User: How does a binder grip a sheet where greasy and aromatic side chains lie beside clusters of acidic ones? The target is a DUF1934 domain-containing protein from Prevotellaceae, and the design is a 69-residue minibinder.

Target: MIYPARFTSVLHIVSPDGDSDEICHEGRSMVALRDDGTWSLRYTDDDNGGQTALQGAPRWMSITRDGEVRSHLLFRTDQCLEAVYRTPHGDFDLSTHATAYSASVTPDGGRINLSYDLLIDGTLTSKNKLTIEWESLSAHS

Starting binder: KLLYLEVTLEDTDDPDTDRFTTRNMRRDDDGTVVELNAWSDIVPKDAFKLKRFQLYQDFLFGLRFVPVN

Here is the predicted structure of the unmutated complex.
Amino acid sequence: MIYPARFTSVLHIVSPDGDSDEICHEGRSMVALRDDGTWSLRYTDDDNGGQTALQGAPRWMSITRDGEVRSHLLFRTDQCLEAVYRTPHGDFDLSTHATAYSASVTPDGGRINLSYDLLIDGTLTSKNKLTIEWESLSAHS
Amino acid sequence: KLLYLEVTLEDTDDPDTDRFTTRNMRRDDDGTVVELNAWSDIVPKDAFKLKRFQLYQDFLFGLRFVPVN
Repeated sequence: MIYPARFTSVLHIVSPDGDSDEICHEGRSMVALRDDGTWSLRYTDDDNGGQTALQGAPRWMSITRDGEVRSHLLFRTDQCLEAVYRTPHGDFDLSTHATAYSASVTPDGGRINLSYDLLIDGTLTSKNKLTIEWESLSAHS
Repeated sequence: KLLYLEVTLEDTDDPDTDRFTTRNMRRDDDGTVVELNAWSDIVPKDAFKLKRFQLYQDFLFGLRFVPVN
């Protein structure tokens, strides 16, 4: 099934020496929930028309960006996974070490929690927690 | 406050390489800038088109490039 949704996201970033920052975002997306337990959340960036897709299952998820920046990040708990982060100015080797992942996706809305270490060029850059919540705009009626 | 990375590419003794330095930075609300840590690696010359730039994380984990001239 596919439905429009209103979502919020909170990214909590902790530097290696303990300083922290938070980035909050609100938007609208299209959510798909399939019979095999897979799901997707897709949206277009308001500023540059770039496309972002979150996709996942009960035990893994991915984040794909397409536009001026191109990346595909895969997250599985307790795995270090590598990706190339492609930009117009150069490419970065990234790796992620997911330490926690949970997803609850229903016809009425959902919640995702993802905790991961971010490494750039092999060096720990930050420890991140991402929370995404959404509600179906179709189920409101 | 704002957390970001500042990246520089500097010449080495080898004309075919650059020293790629990444600095974790914090900018406080009053404009004070603090370097939290830094690391370096050797990369091929011209691996990047810019010699100095900043990277900011966005929501849903992305990196935004900001050139510094």

Advisor: It has to cover nonpolar surface without stranding polar groups. All structures and binding changes here are computed, not measured. Each step makes swaps in the template, the best binder so far.

User: Is binding impaired by Leu5Ala with Gln57His?

Advisor: Yes, severely, in the prediction. Leu5 rests on target Thr125, while Gln57 touches target Ile13 and hydrogen-bonds to Ser126 and Asn128. The variant has no reliable placement, so its contacts are unknown and neither swap can be singled out.

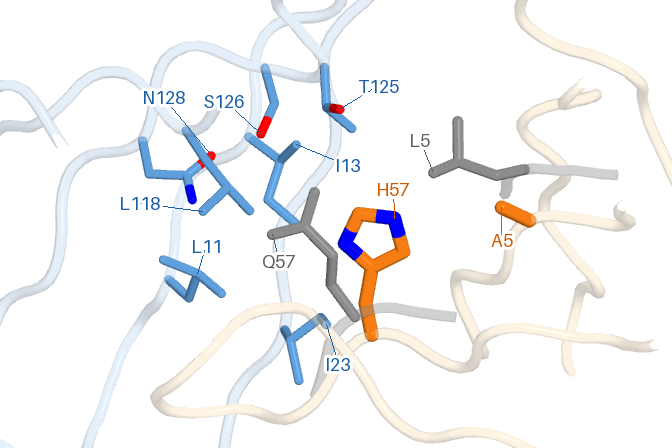
Leu5Ala and Gln57His near target Thr125, Ser126 and Asn128, with old side chains gray, new ones orange and target residues blue. The close-ups each come from a single predicted structure, whose polar contacts are dashed; the discussion ignores those that don't recur across predictions.

User: What do Phe20Met and Phe65Pro do to affinity?

Advisor: They lower predicted affinity sharply. Both rings originally meet target Phe92, and Phe65 also covers target Thr87 and His89. Losing that packing may matter, but the new complex is too uncertain to say.

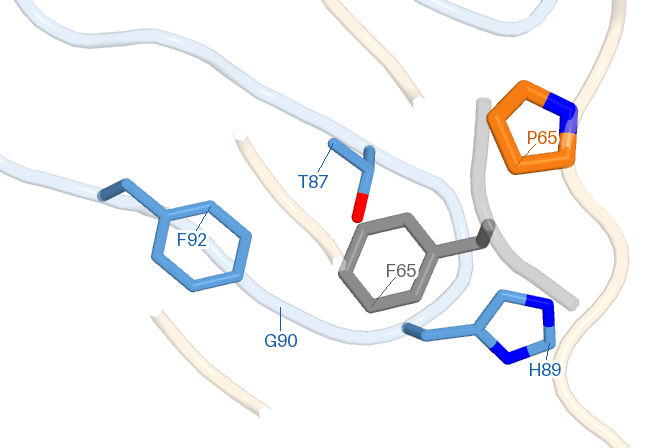
Phe65Pro beside target Thr87, His89 and Phe92.

User: With Phe59Gly and Phe61Gly, is binding tightened or loosened?

Advisor: Tightened, as modelled, and both enter the template. Position 59 trades packing on target Phe7, His25 and Tyr43 for a backbone hydrogen bond to Ser9. Position 61 gives up most of its contact around target Leu73 and Tyr116. However, binder Leu60 gains target Phe7 and Thr52, and binder Leu63 gains target Leu94, so flexible glycines may let their neighbours settle.

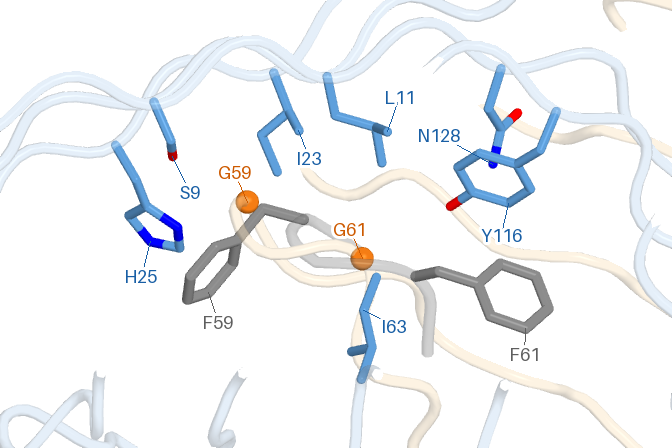
Phe59Gly and Phe61Gly near target Ser9, His25 and Tyr116.

User: Do Leu60Asp and Phe65Val impair binding?

Advisor: No, predicted binding is preserved, and the template stays. Asp60 exchanges broad nonpolar packing for a hydrogen bond to target Tyr43 and a salt bridge to Arg65, perhaps an even trade. Val65 keeps target Thr87 and His89, losing Val69 and Tyr85 but reaching Phe92.

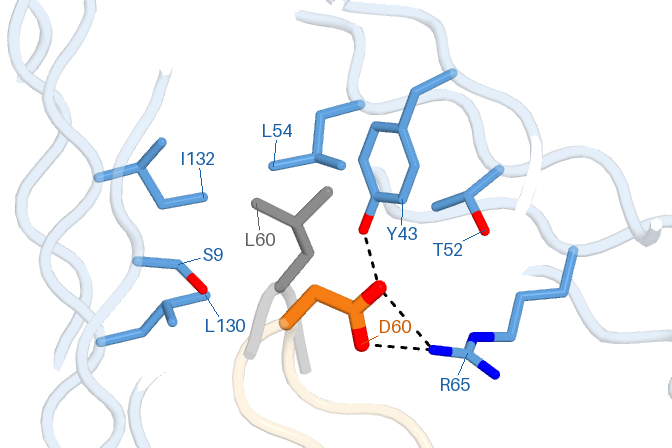
Leu60Asp near target Tyr43 and Arg65.

User: What does Leu2Arg do to affinity?

Advisor: It raises predicted affinity greatly and joins the template. Leucine has no steady partner, whereas arginine lies against target Asp21 and forms a salt bridge. Matching that charge probably explains the gain.

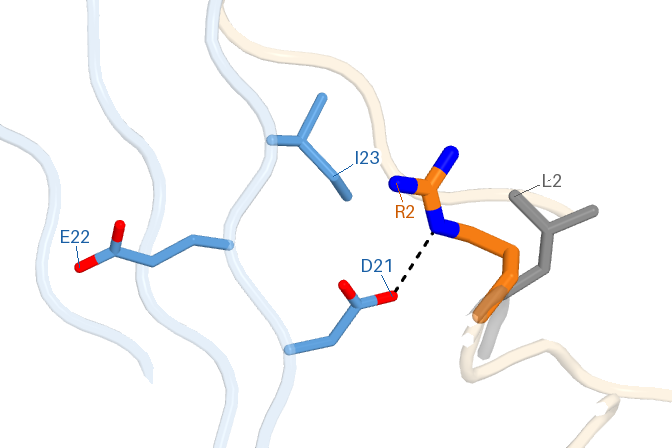
Leu2Arg near target Asp21, Glu22 and Ile23, with the old binder overlaid on the new pose.

User: Do Asp41Lys and Phe65Pro tighten or loosen binding?

Advisor: They tighten it, by prediction, and both are carried forward. Asp41 sits against the like charge of target Asp121, while Lys41 bridges to target Asp93 and Asp121, plausibly turning repulsion into attraction. Pro65 retains target Val69, Thr87 and His89 but loses Tyr85. Neither swap is isolated, though proline is evidently tolerated in this setting.

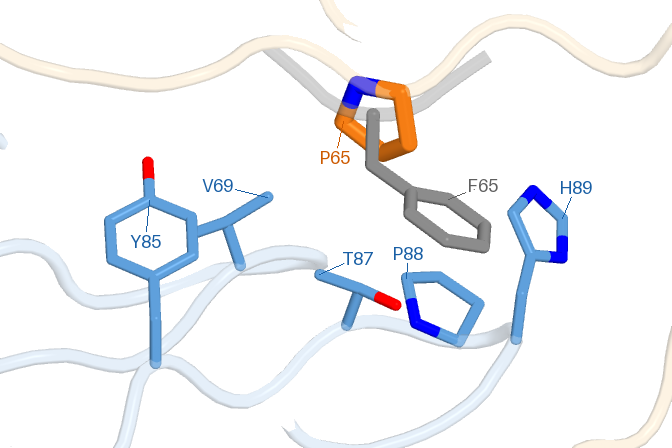
Phe65Pro beside target Val69, Tyr85, Thr87 and His89.

User: Is binding impaired by Trp39Asp with Leu60Asp?

Advisor: Yes, the computed loss is large. Trp39 covers target Thr123 and Thr125 and hydrogen-bonds to the Ile120 backbone; Asp39 only grazes that region. Asp60 again pairs with target Arg65. Its earlier neutral showing casts suspicion on position 39, although the template has since changed.

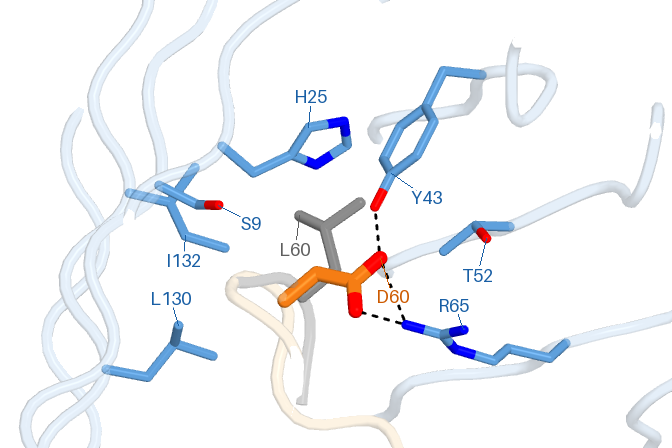
Leu60Asp among target Tyr43, Thr52 and Arg65.

User: How do Arg2Pro and Asn37Tyr affect affinity?

Advisor: Predicted affinity falls steeply. Pro2 loses the salt bridge to target Asp21 and the packing on Ile23, and may distort its own strand. Tyr37 reaches target Thr123, where asparagine merely brushes Pro16, but that apparently cannot compensate.

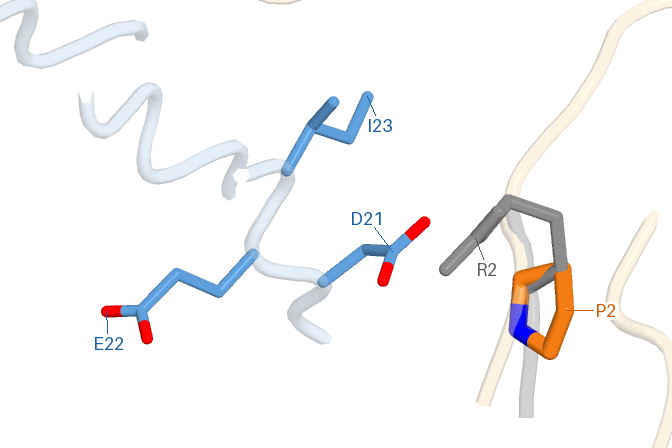
Arg2Pro beside target Asp21 and Ile23.

User: With Leu3Arg and Trp39Tyr, is binding tighter or looser?

Advisor: Looser, as modelled. Arg3 keeps leucine's packing along target Asp19, Ser20 and Asp21 and adds salt bridges to both acids. Yet binder Lys1 loses its hydrogen bond to target Ser20, and Tyr39 trades tryptophan's contacts for target Asp121. Either swap could be responsible.

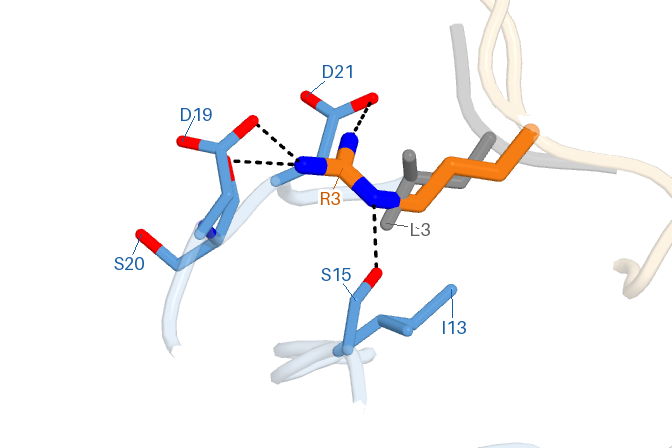
Leu3Arg near target Ser15, Asp19 and Asp21.

User: Does Lys49Arg impair binding?

Advisor: No, it is predicted to hold, leaving the template unchanged. The backbone hydrogen bond with target His89 survives, as it needs no particular side chain. Arginine's added packing there and its bond to the target Pro88 backbone bring no evident benefit.

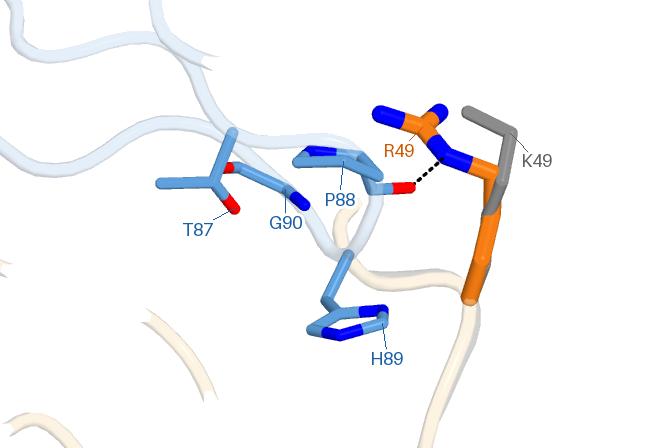
Lys49Arg beside target Pro88 and His89.

User: What do Leu50Ser and Leu55Met do to affinity?

Advisor: Nothing meaningful in the prediction, so neither is kept. Ser50 still touches target His89 and adds a hydrogen bond, while Met55 takes over leucine's contact with target Phe92. Each seems an adequate substitute.

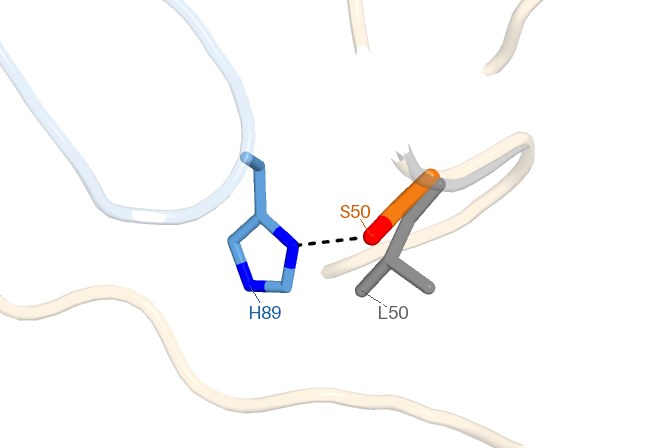
Leu50Ser beside target His89.

User: Do Arg2His and Trp39Gln tighten or loosen binding?

Advisor: They are expected to loosen it. Histidine, shorter and mostly neutral, loses the salt bridge to target Asp21. Gln39 keeps target Thr123 but loses Thr125 and the Ile120 bond. Both losses may contribute.

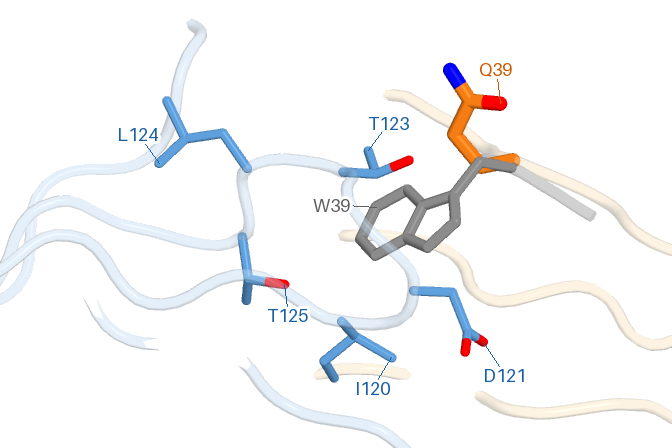
Trp39Gln near target Ile120, Thr123 and Thr125.

User: Is binding impaired by Leu3Arg alone?

Advisor: Yes, heavily, by prediction. Arg3 gains a hydrogen bond to target Ser15 and a salt bridge to Asp19, but binder Arg2 loses its bridge to target Asp21, and binder Lys1 its bond to target Ser20. The newcomer seems to unseat its neighbours. Why the loss is milder alongside Trp39Tyr is unclear.

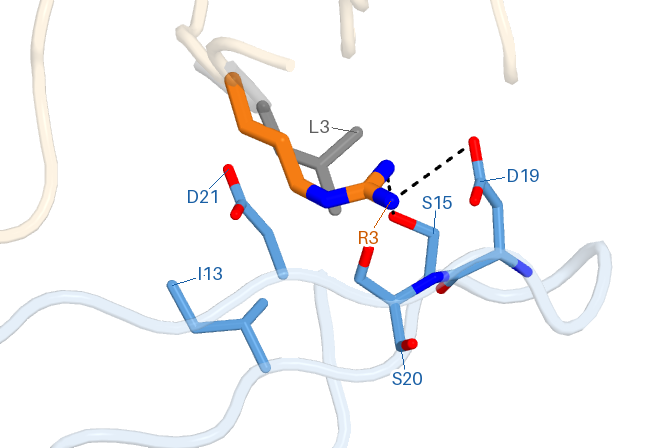
Leu3Arg beside target Ser15, Asp19, Ser20 and Asp21.

User: What does Leu5Tyr do to affinity?

Advisor: It lowers computed affinity. Tyrosine keeps leucine's contact with target Thr125, hydrogen-bonds to it and reaches Ile120, while binder Leu60 loses target Thr52. The local contacts do not explain the decline.

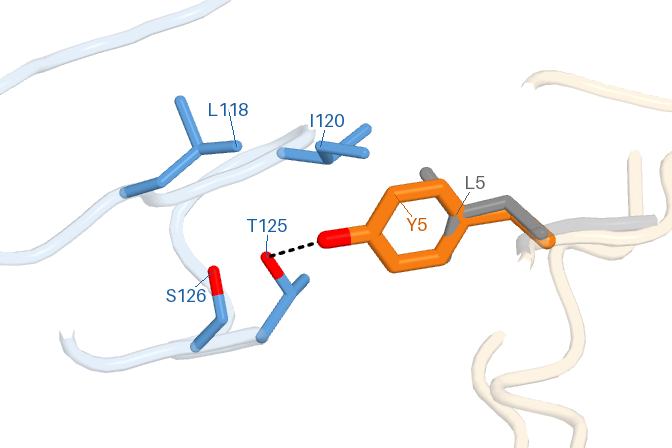
Leu5Tyr near target Ile120 and Thr125.

User: With Leu3Lys, is binding tightened or loosened?

Advisor: Loosened, according to the model. Lys3 adds bonds to target Ser15 and Asp19, but binder Arg2 loses packing on target Asp21 and Ile23, and binder Lys1 again loses its hydrogen bond. Like arginine, lysine here appears to cost its neighbours more than it adds.

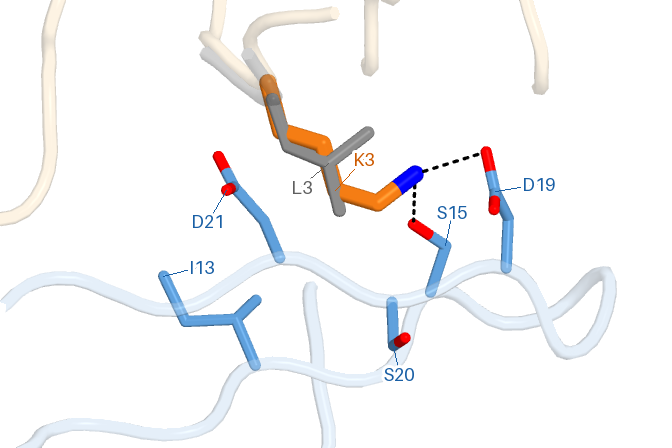
Leu3Lys near target Ser15, Asp19 and Asp21.

User: Do Trp39Arg and Leu60Asp impair binding?

Advisor: Yes, predicted binding is much weaker. Arg39 touches and hydrogen-bonds to target Thr123 but lacks tryptophan's hold on Ile120 and Thr125. Asp60 bonds to target Tyr43 and Arg65 while giving up Phe7 and Thr52. Thinner packing at both sites may be the cause.

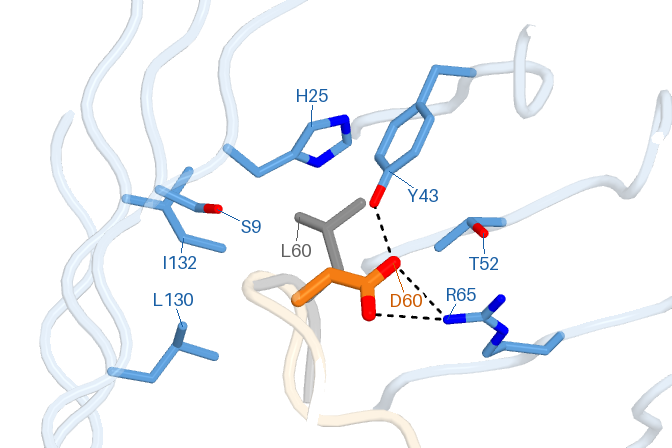
Leu60Asp near target Tyr43, Thr52 and Arg65.

User: What happens to affinity with Trp39Asn and Ser40Thr?

Advisor: It drops in the prediction. Asn39 engages only target Thr123, and position 40 has no lasting target contact before or after. Losing the broad indole ring is the likelier reason.

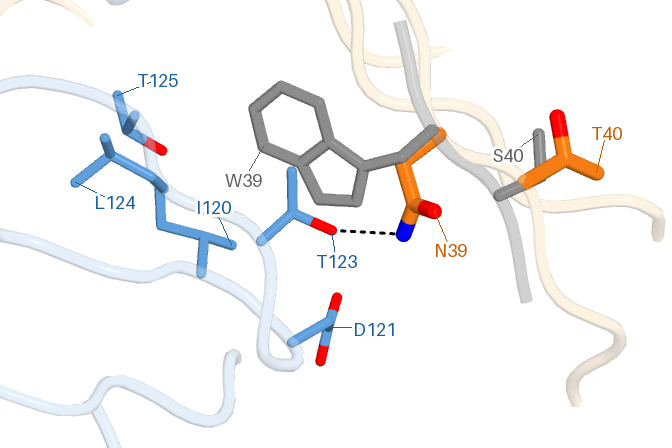
Trp39Asn and Ser40Thr near target Ile120, Thr123 and Thr125.

User: Is binding tighter or looser with Arg2Asn and Leu3Lys?

Advisor: Looser, as computed. Asn2 scarcely reaches target Asp21 and cannot form arginine's salt bridge. The new bridge from Lys3 to target Asp19 apparently does not replace it.

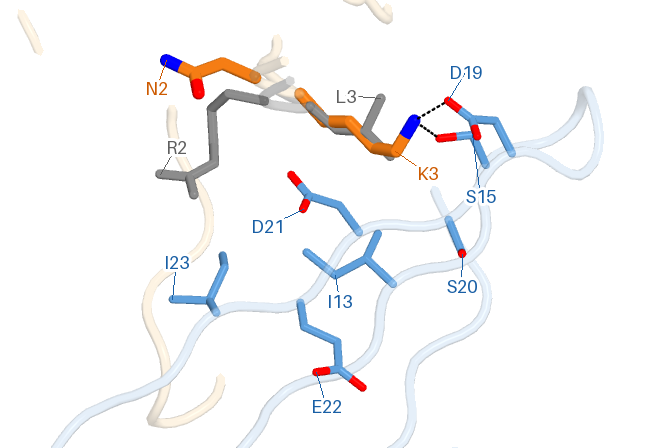
Arg2Asn and Leu3Lys along target Asp19, Asp21 and Ile23.

User: Which design ranks best overall?

Advisor: The template carrying Leu2Arg, Asp41Lys, Phe59Gly, Phe61Gly and Phe65Pro. It is predicted to bind far better than the start, with a confidently modelled interface.

Final binder: KRLYLEVTLEDTDDPDTDRFTTRNMRRDDDGTVVELNAWSKIVPKDAFKLKRFQLYQDGLGGLRPVPVN

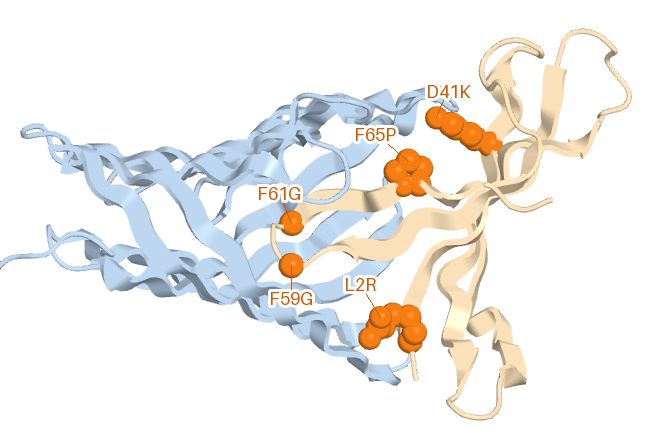
The whole final complex, with the target pale blue, the binder pale orange and side chains that differ from the start as orange spheres.

User: What does this target want from a binder?

Advisor: The predictions favor precisely placed positive charge: binder Arg2 against target Asp21 and, less certainly, binder Lys41 against target Asp93 and Asp121. They favor leucine at binder positions 3 and 5, tryptophan at 39 over target Thr123 and Thr125, and paired glycines flanking binder Leu60.

The modelled interface also rests on binder Phe20, Phe48 and Phe53 around target Phe92, and on hydrogen bonds from binder Gln57, though none is tested alone. Binder positions 49, 50, 55 and 65 seem more forgiving. The predictions argue against long cations at binder position 3, tyrosine at 5, and replacing Arg2 or Trp39. A new salt bridge is favored where it leaves neighbouring contacts intact.